Engineer: How does an antibody grip a surface where greasy side chains lie among charged ones, and a loose chain end runs beside helices? That is the problem at this site on a type II toxin-antitoxin system RelE/ParE family toxin from Thalassospira.

The target sequence is: MVIWSDHALSQLGQIHRYISETAPHYARHVSDTIADKSETLADFSARGRIVPEIGNPQIREIAVFSWRLIYQTDSGQTVIIAILHQRQSFTLPPTDND

The starting antibody Fv is: VH: QVQLVQSGAEVKKPGSSVKVSCKASGGNIDKLALSWVRQAPGQGLEWMGWILHLLDRRNYAQKFQGRVIITADESSNTAYMELNSLKSEDTAVYYCAKDMQIEGRSTFFGRRRILDIWGQGTMVTVSS VL: DIVLTQTPLSLPVSLGDQASISCRSSQSLLDSDGDNYLHWYLQKPGQSPKLLIYKASNRASGVPDRFSGSGSGTDFTLKISRVEAEDLGVYFCSQANPGYGITFGAGTKLELK

Co-folded model of the target and the binder:
């Protein structure tokens, strides 16, 4: 089962709103595709490449359109932790895990 | 934990509309996938549609397409279900219910709904 | 559309009995992730439905272990090992298939003889 952090879910909402201003059908297509691709990570969490900015084999990414879908494996669970544009550098988000 | 509190019972005439509210507490309505389910007296459960407000996503059961409008208002943390052109057959208890979250995190995005928290229900009676 | 057929529609019991409720799906509910997306709800008289079992066999939070779910594909069973008074009500099976929304079985009324 794939879980989305609150931070990543907020980023998906921001991406959706951004695209929707000019192309609402395309925004839906992008959001649906990101969700579909994220579900594939439940079975094969190692398929993504290690995030080069981090270098931790438990923090990986896949590309979906021009977006980097960044995820972490944790105790057999896959957590989507961020979505960034392909030109952005990833830094670990401020933790709100309490 | 999330709680869902619905508006009170309503009596309506055929041809009119009803708008039922569902206020969330302990969670952000924007990030909850919410379904509306109804139950006619002595009958089973019937799914009407759902909303995920964060992504401006909603989907209606084919039976209700064109008559139902599901909305949400982040500022009041409240979702709404409006059913238009009421008939006597629409007499039912109307429930809002949220999709299951694991450790406060979303799963499935309206694809595989597991309704873990339900509102108390709102009786809507349509009588001529 | 996915049709869920529950049997029996009414199940009279005595307290302490074992109870078994069947749900049959018109299509397989086994997902490519290896999970069966079939859920069970209990609606007690005058109350909202309450989630009991999700994904065929997982008990929801606070559900006693006398409730168990089993099955795969198209055939699913809910069992209650020793019926208590608080277990009386209507049991619904449910599924949500992508693109079709949620469907429910017609319900099984668990009631005293």
């Amino acid at each position: 089962m794939v879980i989305w952090s609150d931070h990543a879910l907020s980023q998906l909402g921001q991406i959706h709103r951004y695209i929707s201003e000019t192309a609402p059908h395309y925004a839906r297509h992008v959001s649906d595709t990101i969700a579909d691709k994220s579900e594939t990570l439940a079975d094969f969490s190692a398929r993504g490449r290690i995030v080069p900015e981090i270098g931790n084999p438990q923090i990986r990414e896949i590309a979906v359109f021009s977006w980097r879908l960044i995820y972490q494996t944790d105790s057999g669970q896959t957590v989507i932790i961020a979505i960034l544009h392909q030109r952005q550098s990833f830094t670990l988000p401020p933790t709100d895990n309490d | 934990q999330v709680q869902l509190v619905q508006s009170g019972a309503e009596v309506k005439k055929p041809g009119s509309s009803v708008k039922v509210s569902c206020k969330a507490s302990g969670g952000n309505i924007d990030k909850l996938a919410l379904s509306w389910v109804r139950q006619a007296p002595g009958q089973g459960l019937e799914w009407m549609g759902w909303i995920l407000h964060l992504l401006d996503r909603r989907n209606y059961a084919q039976k209700f397409q064109g008559r139902v409008i599901i909305t949400a208002d982040e500022s009041s943390n409240t979702a709404y279900m409006e059913l238009n052109s009421l008939k006597s057959e629409d007499t039912a208890v109307y429930y809002c219910a949220k999709d299951m979250q694991i450790e406060g995190r979303s799963t499935f995005f309206g694809r595989r709904r597991i309704l873990d928290i339900w509102g108390q229900g709102t009786m809507v009676t349509v009588s001529s | 559309d996915i049709v869920l057929t529950q049997t029996p529609l009414s199940l009279p019991v005595s307290l302490g009995d074992q109870a078994s409720i069947s749900c049959r799906s018109s299509q397989s509910l086994l997902d490519s992730d290896g999970d069966n997306y079939l859920h069970w709800y209990l609606q007690k008289p005058g109350q909202s439905p309450k989630l009991l079992i999700y994904k065929a066999s997982n008990r929801a939070s606070g559900v006693p272990d006398r409730f168990s779910g089993s099955g795969s594909g198209t055939d699913f069973t809910l069992k209650i090992s020793r019926v208590e008074a608080e277990d009386l009500g209507v049991y619904f099976c449910s599924q949500a298939n992508p693109g079709y929304g949620i469907t429910f079985g017609a319900g099984t009324k668990l009631e005293l003889k």

Analyst: All structures and binding outcomes here are computed, not measured. H: and L: mark the antibody's heavy and light chains, and residues without a prefix are the target's. Numbering is sequential along each chain.

Engineer: Do H:S106→W and L:K55→W together reduce affinity?

Analyst: Yes, they are predicted to reduce it. In the starting design, H:S106 in CDR-H3 forms a backbone-to-backbone hydrogen bond with W4, and L:K55 in CDR-L2 rests against M1. The variant cannot be placed reliably. Added bulk may be responsible, but neither edit can be singled out.

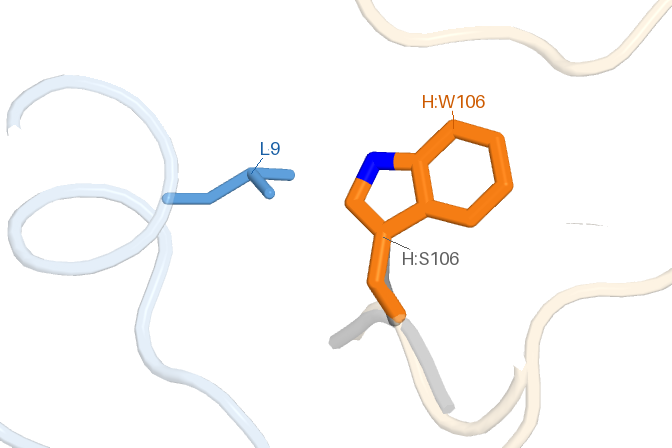
H:S106→W near L9, with the old side chain in gray, the new one in orange and target residues in blue. Only one of the repeated predictions is pictured each time, with dashes for its possible hydrogen bonds; the description keeps to bonds found in a majority of the models.

Engineer: How would you describe the impact of H:R112→I on binding?

Analyst: Negligible, the predictions suggest. Neither side chain keeps a steady hold on the target from this CDR-H3 position, which may explain the indifference. Elsewhere, H:R57 gains contact with D32 while H:R105 loses W4. The starting design remains the current lead.

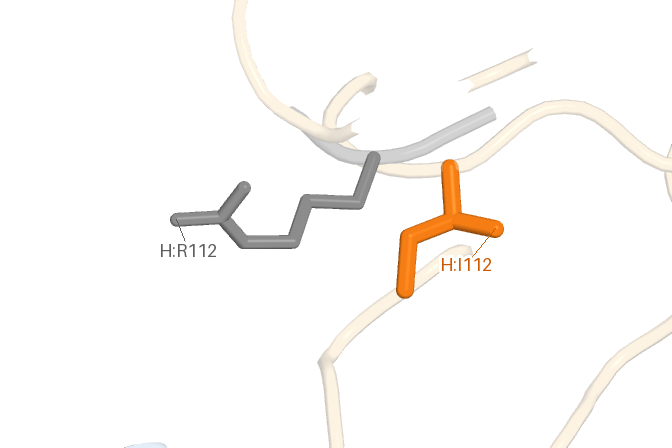
H:R112→I, with no target residue near enough to draw.

Engineer: Where does H:L55→G stand relative to the current lead?

Analyst: Behind it in predicted binding. This CDR-H2 leucine lies against L12 and H16, with a backbone hydrogen bond to H16. With glycine, no dependable pose emerges. Removing the side chain probably sacrifices nonpolar contact and loosens the loop.

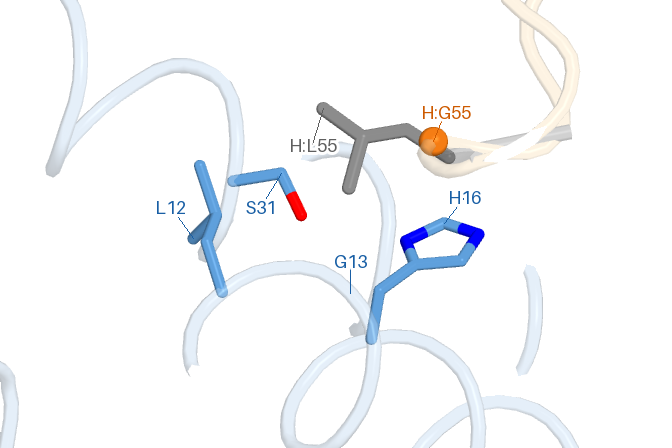
H:L55→G laid onto the earlier design's pose, beside L12, G13, H16 and S31.

Engineer: Does H:T107→G reduce affinity?

Analyst: No, predicted affinity stays about the same. The CDR-H3 threonine touches M1, whereas glycine has no steady partner. The pose shifts, losing the H:S106 backbone bond to W4 and the H:F109 contact with L9. The contacts don't explain why this costs so little. The current lead stays.

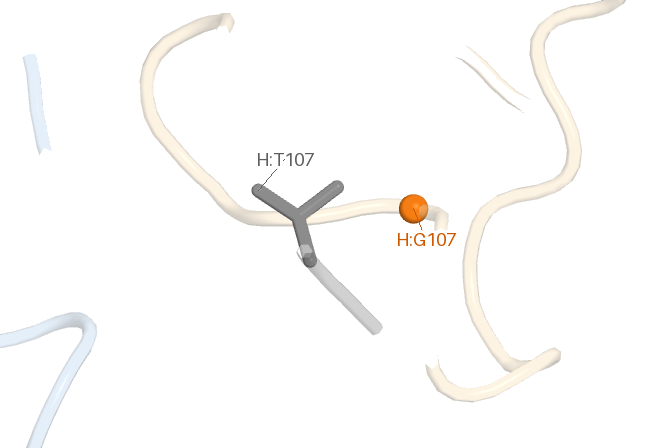
H:T107→G, with the old binder laid onto the new pose and no target residue close enough to show.

Engineer: What impact do H:S106→Y and H:F108→G have together?

Analyst: A positive one, by prediction, and this design becomes the current lead. H:Y106 keeps the backbone bond to W4, adds a hydrogen bond to D6, and lies against D6 and L9. H:F108 contacted M1, while the glycine only grazes V2 and E39. H:K31 also gains contact with S10, and H:T107 with I3. Tyrosine's ring and hydroxyl plausibly suit neighboring nonpolar and acidic residues, but the credit belongs to the pair.

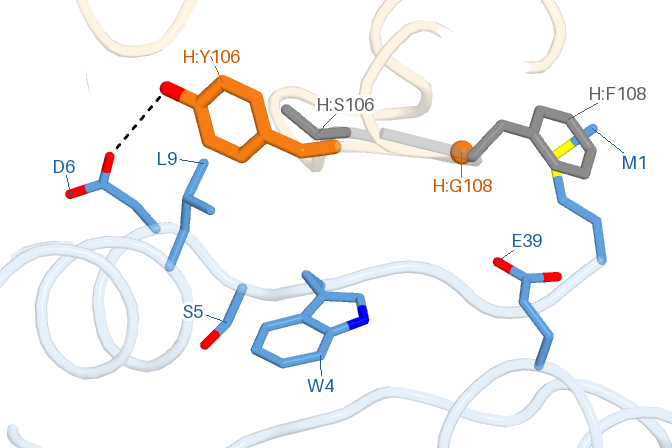
H:S106→Y and H:F108→G amid M1, W4, S5, D6, L9 and E39.

Engineer: Where does H:L55→Y stand against that design?

Analyst: Far behind in predicted binding. The leucine's contacts with L12 and H16 give way to an uncertain pose. The space against this helix may be too tight for an aromatic ring.

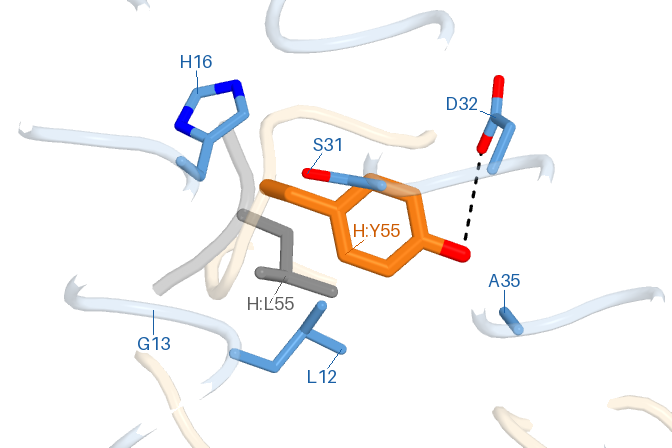
H:L55→Y with L12, G13, H16, S31, D32 and A35.

Engineer: Does H:D56→Y reduce affinity?

Analyst: Yes, the predicted drop is large. This CDR-H2 aspartate only brushes H16 and R28, yet the tyrosine variant finds no convincing placement. Such light contacts hardly explain it, though negative charge near R28 or the loop's shape could matter.

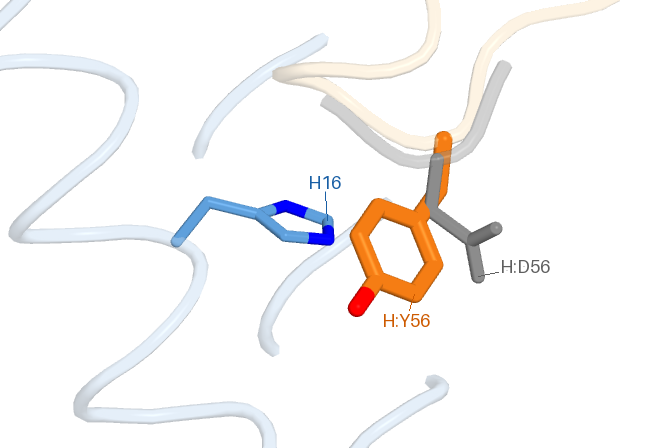
H:D56→Y beside H16.

Engineer: How would you describe the impact of H:L55→V?

Analyst: Positive in the predictions, making this the current lead. Valine preserves leucine's contacts with L12 and H16, including the backbone bond, and adds S31. In the light chain, L:S32 gains a hydrogen bond to D43, and L:D33 one to the M1 backbone. Given the glycine and tyrosine results, I infer that this spot needs some nonpolar bulk, compactly arranged.

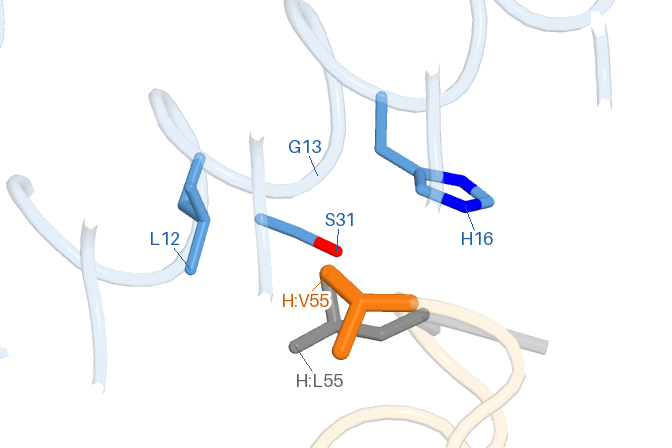
H:L55→V next to L12, G13, H16 and S31.

Engineer: Where does H:F109→L stand relative to the current lead?

Analyst: Ahead in predicted binding, so it takes over. The CDR-H3 phenylalanine touches W4, L9, L12 and A35, while leucine retains only W4. The contacts alone don't explain the gain. Perhaps a smaller hydrophobic side chain lets the surrounding loop settle more comfortably.

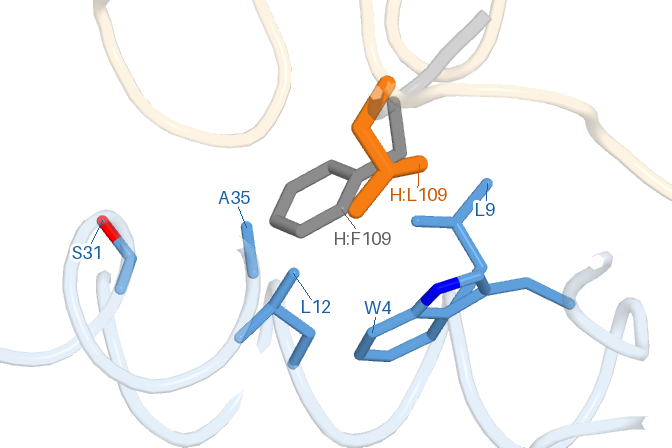
H:F109→L among W4, L9, L12, S31 and A35.

Engineer: Does L:D35→L reduce affinity?

Analyst: No, the prediction leaves it about as is. Aspartate and leucine both merely skim M1 from this CDR-L1 position, probably too peripheral for the swap from charged to greasy to matter. The edit is not kept.

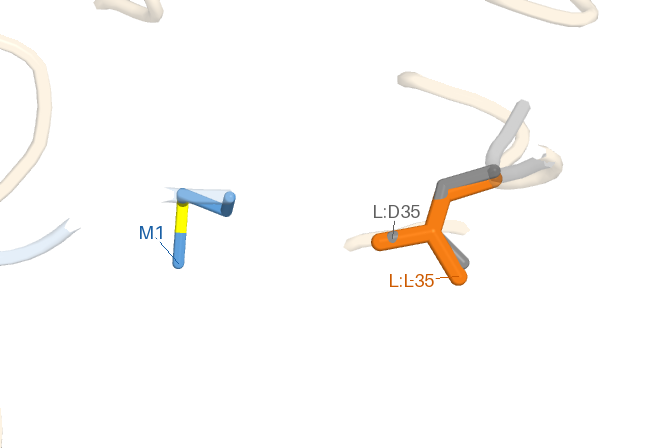
L:D35→L near M1.

Engineer: What is the impact of H:D56→N?

Analyst: Strongly negative for predicted binding. In the current lead, H:D56 now forms a salt bridge with R28. Asparagine has nearly the same shape but no charge, and the binder's position becomes unreliable. Together with the tyrosine result, that suggests the carboxylate itself matters.

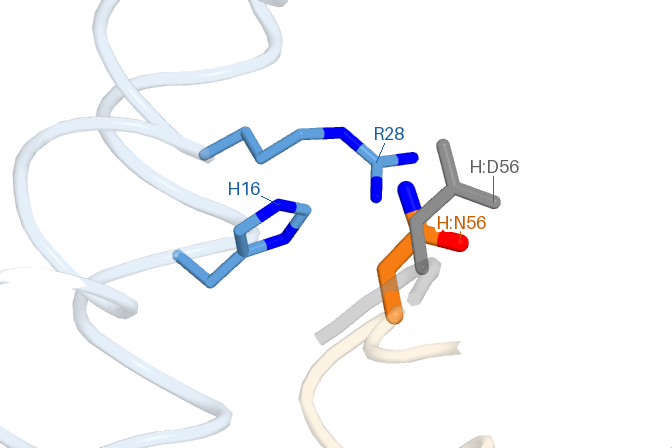
H:D56→N with H16 and R28.

Engineer: Where does H:Y106→R stand?

Analyst: Far behind the current lead in modelled binding. Arginine retains the W4 backbone bond and touches L9, but loses tyrosine's hydrogen bond and close contact with D6. H:L109 gains A35, while H:K31 loses packing against S10 and L:D33 against A42. A salt bridge that the current lead makes between H:R112 and E39 also disappears. Despite its charge, arginine forms no salt bridge with D6, so the ring's fit and hydroxyl placement seem more valuable here.

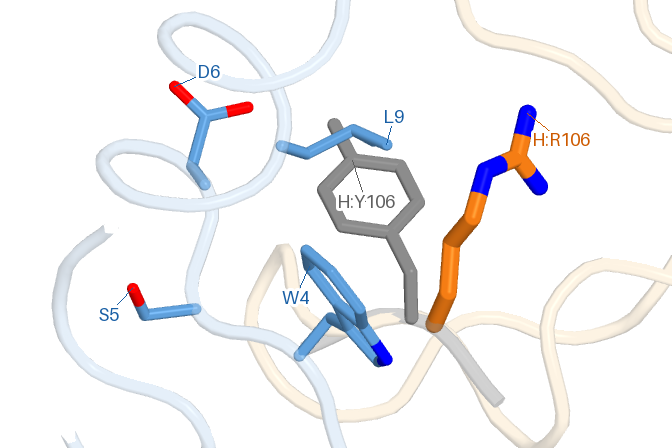
H:Y106→R beside W4, S5, D6 and L9.

Engineer: Does H:G108→I reduce affinity?

Analyst: Yes, it is expected to reduce it. Glycine lightly touches V2 and E39, while isoleucine finds no lasting contact and the pose moves. H:R57 gains a salt bridge with D36 and H:I102 reaches M1, but H:V55 loses its backbone bond to H16, H:K31 its packing against S10, and H:T107 its contact with M1. The loop may need glycine's small size or flexibility here.

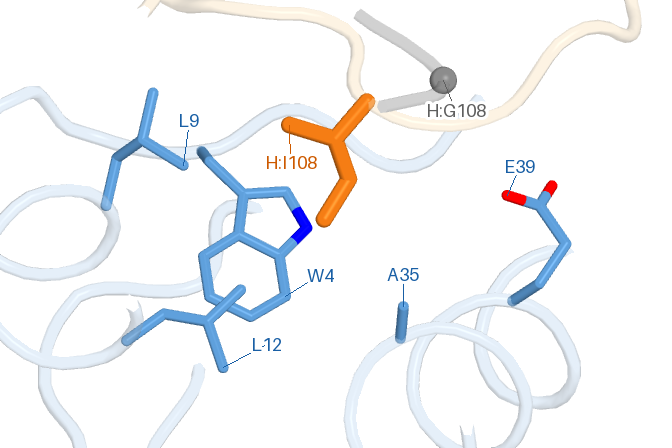
H:G108→I with W4, L9, L12, A35 and E39.

Engineer: How would you describe the impact of H:R105→Y?

Analyst: Negligible, as predicted, so the arginine stays. Both side chains lie along I3, W4 and V79 from CDR-H3. Tyrosine adds S5, while L:Y37 loses its hydrogen bond to the M1 backbone. This position appears to supply contact surface more than charge.

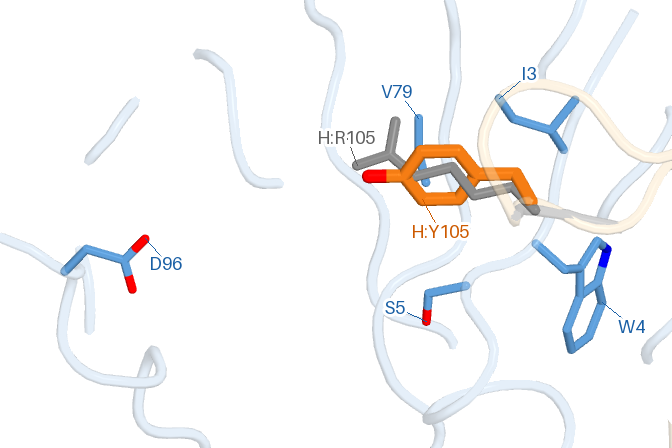
H:R105→Y near I3, W4, S5, V79 and D96.

Engineer: Where does H:V55→K stand relative to the current lead?

Analyst: Far behind in predicted binding. Valine nestles against L12, H16 and S31, whereas the lysine variant has no trustworthy pose. A long, charged side chain probably suits this partly nonpolar spot poorly, consistent with its preference for valine or leucine.

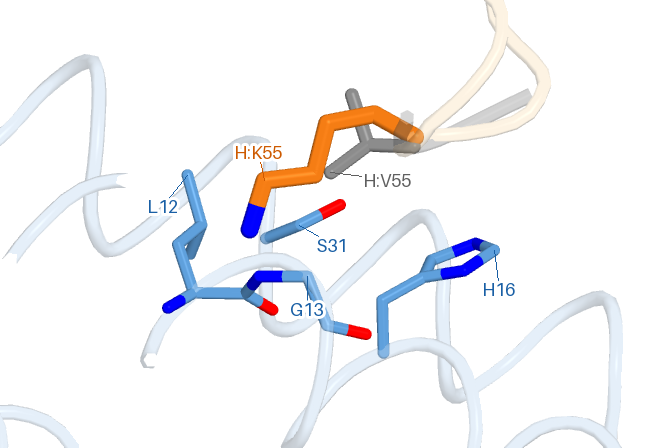
H:V55→K laid onto the earlier design's pose, beside L12, G13, H16 and S31.

Engineer: Which design is best overall?

Analyst: The one carrying H:L55→V, H:S106→Y, H:F108→G and H:F109→L. Its predicted binding is far better than the starting design's, and its interface is modelled with confidence.

Its sequence is: VH: QVQLVQSGAEVKKPGSSVKVSCKASGGNIDKLALSWVRQAPGQGLEWMGWILHLVDRRNYAQKFQGRVIITADESSNTAYMELNSLKSEDTAVYYCAKDMQIEGRYTGLGRRRILDIWGQGTMVTVSS VL: DIVLTQTPLSLPVSLGDQASISCRSSQSLLDSDGDNYLHWYLQKPGQSPKLLIYKASNRASGVPDRFSGSGSGTDFTLKISRVEAEDLGVYFCSQANPGYGITFGAGTKLELK

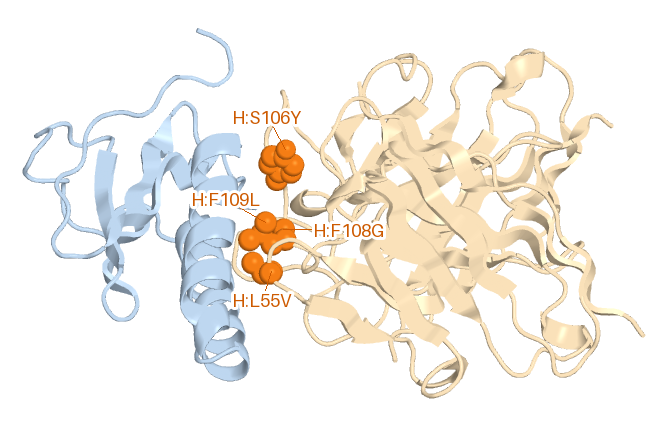
The final complex, with the target in pale blue, the binder in pale orange and side chains that differ from the start as orange spheres.

Engineer: What does this target want from a binder?

Analyst: In CDR-H2, the predictions favor compact, nonpolar H:V55 against L12, H16 and S31, with acidic H:D56 facing R28. In CDR-H3, they favor H:Y106, bonding to the W4 backbone and to D6 while covering L9, along with tiny H:G108 and aliphatic H:L109 beside W4. Position H:105 accepts either arginine or tyrosine along I3, W4 and V79.

Around that core, the modelled interface pairs H:K31, H:R57, H:R111 and H:R112 with D6, D32, D36 and E39 respectively, while the light chain holds M1 and D43. The individual value of those contacts is not established.

The predictions argue against glycine, tyrosine or lysine at H:55, losing the acid at H:56, arginine at H:106 and isoleucine at H:108. At this site they tend to favor a close fit and well-placed polar groups over extra bulk.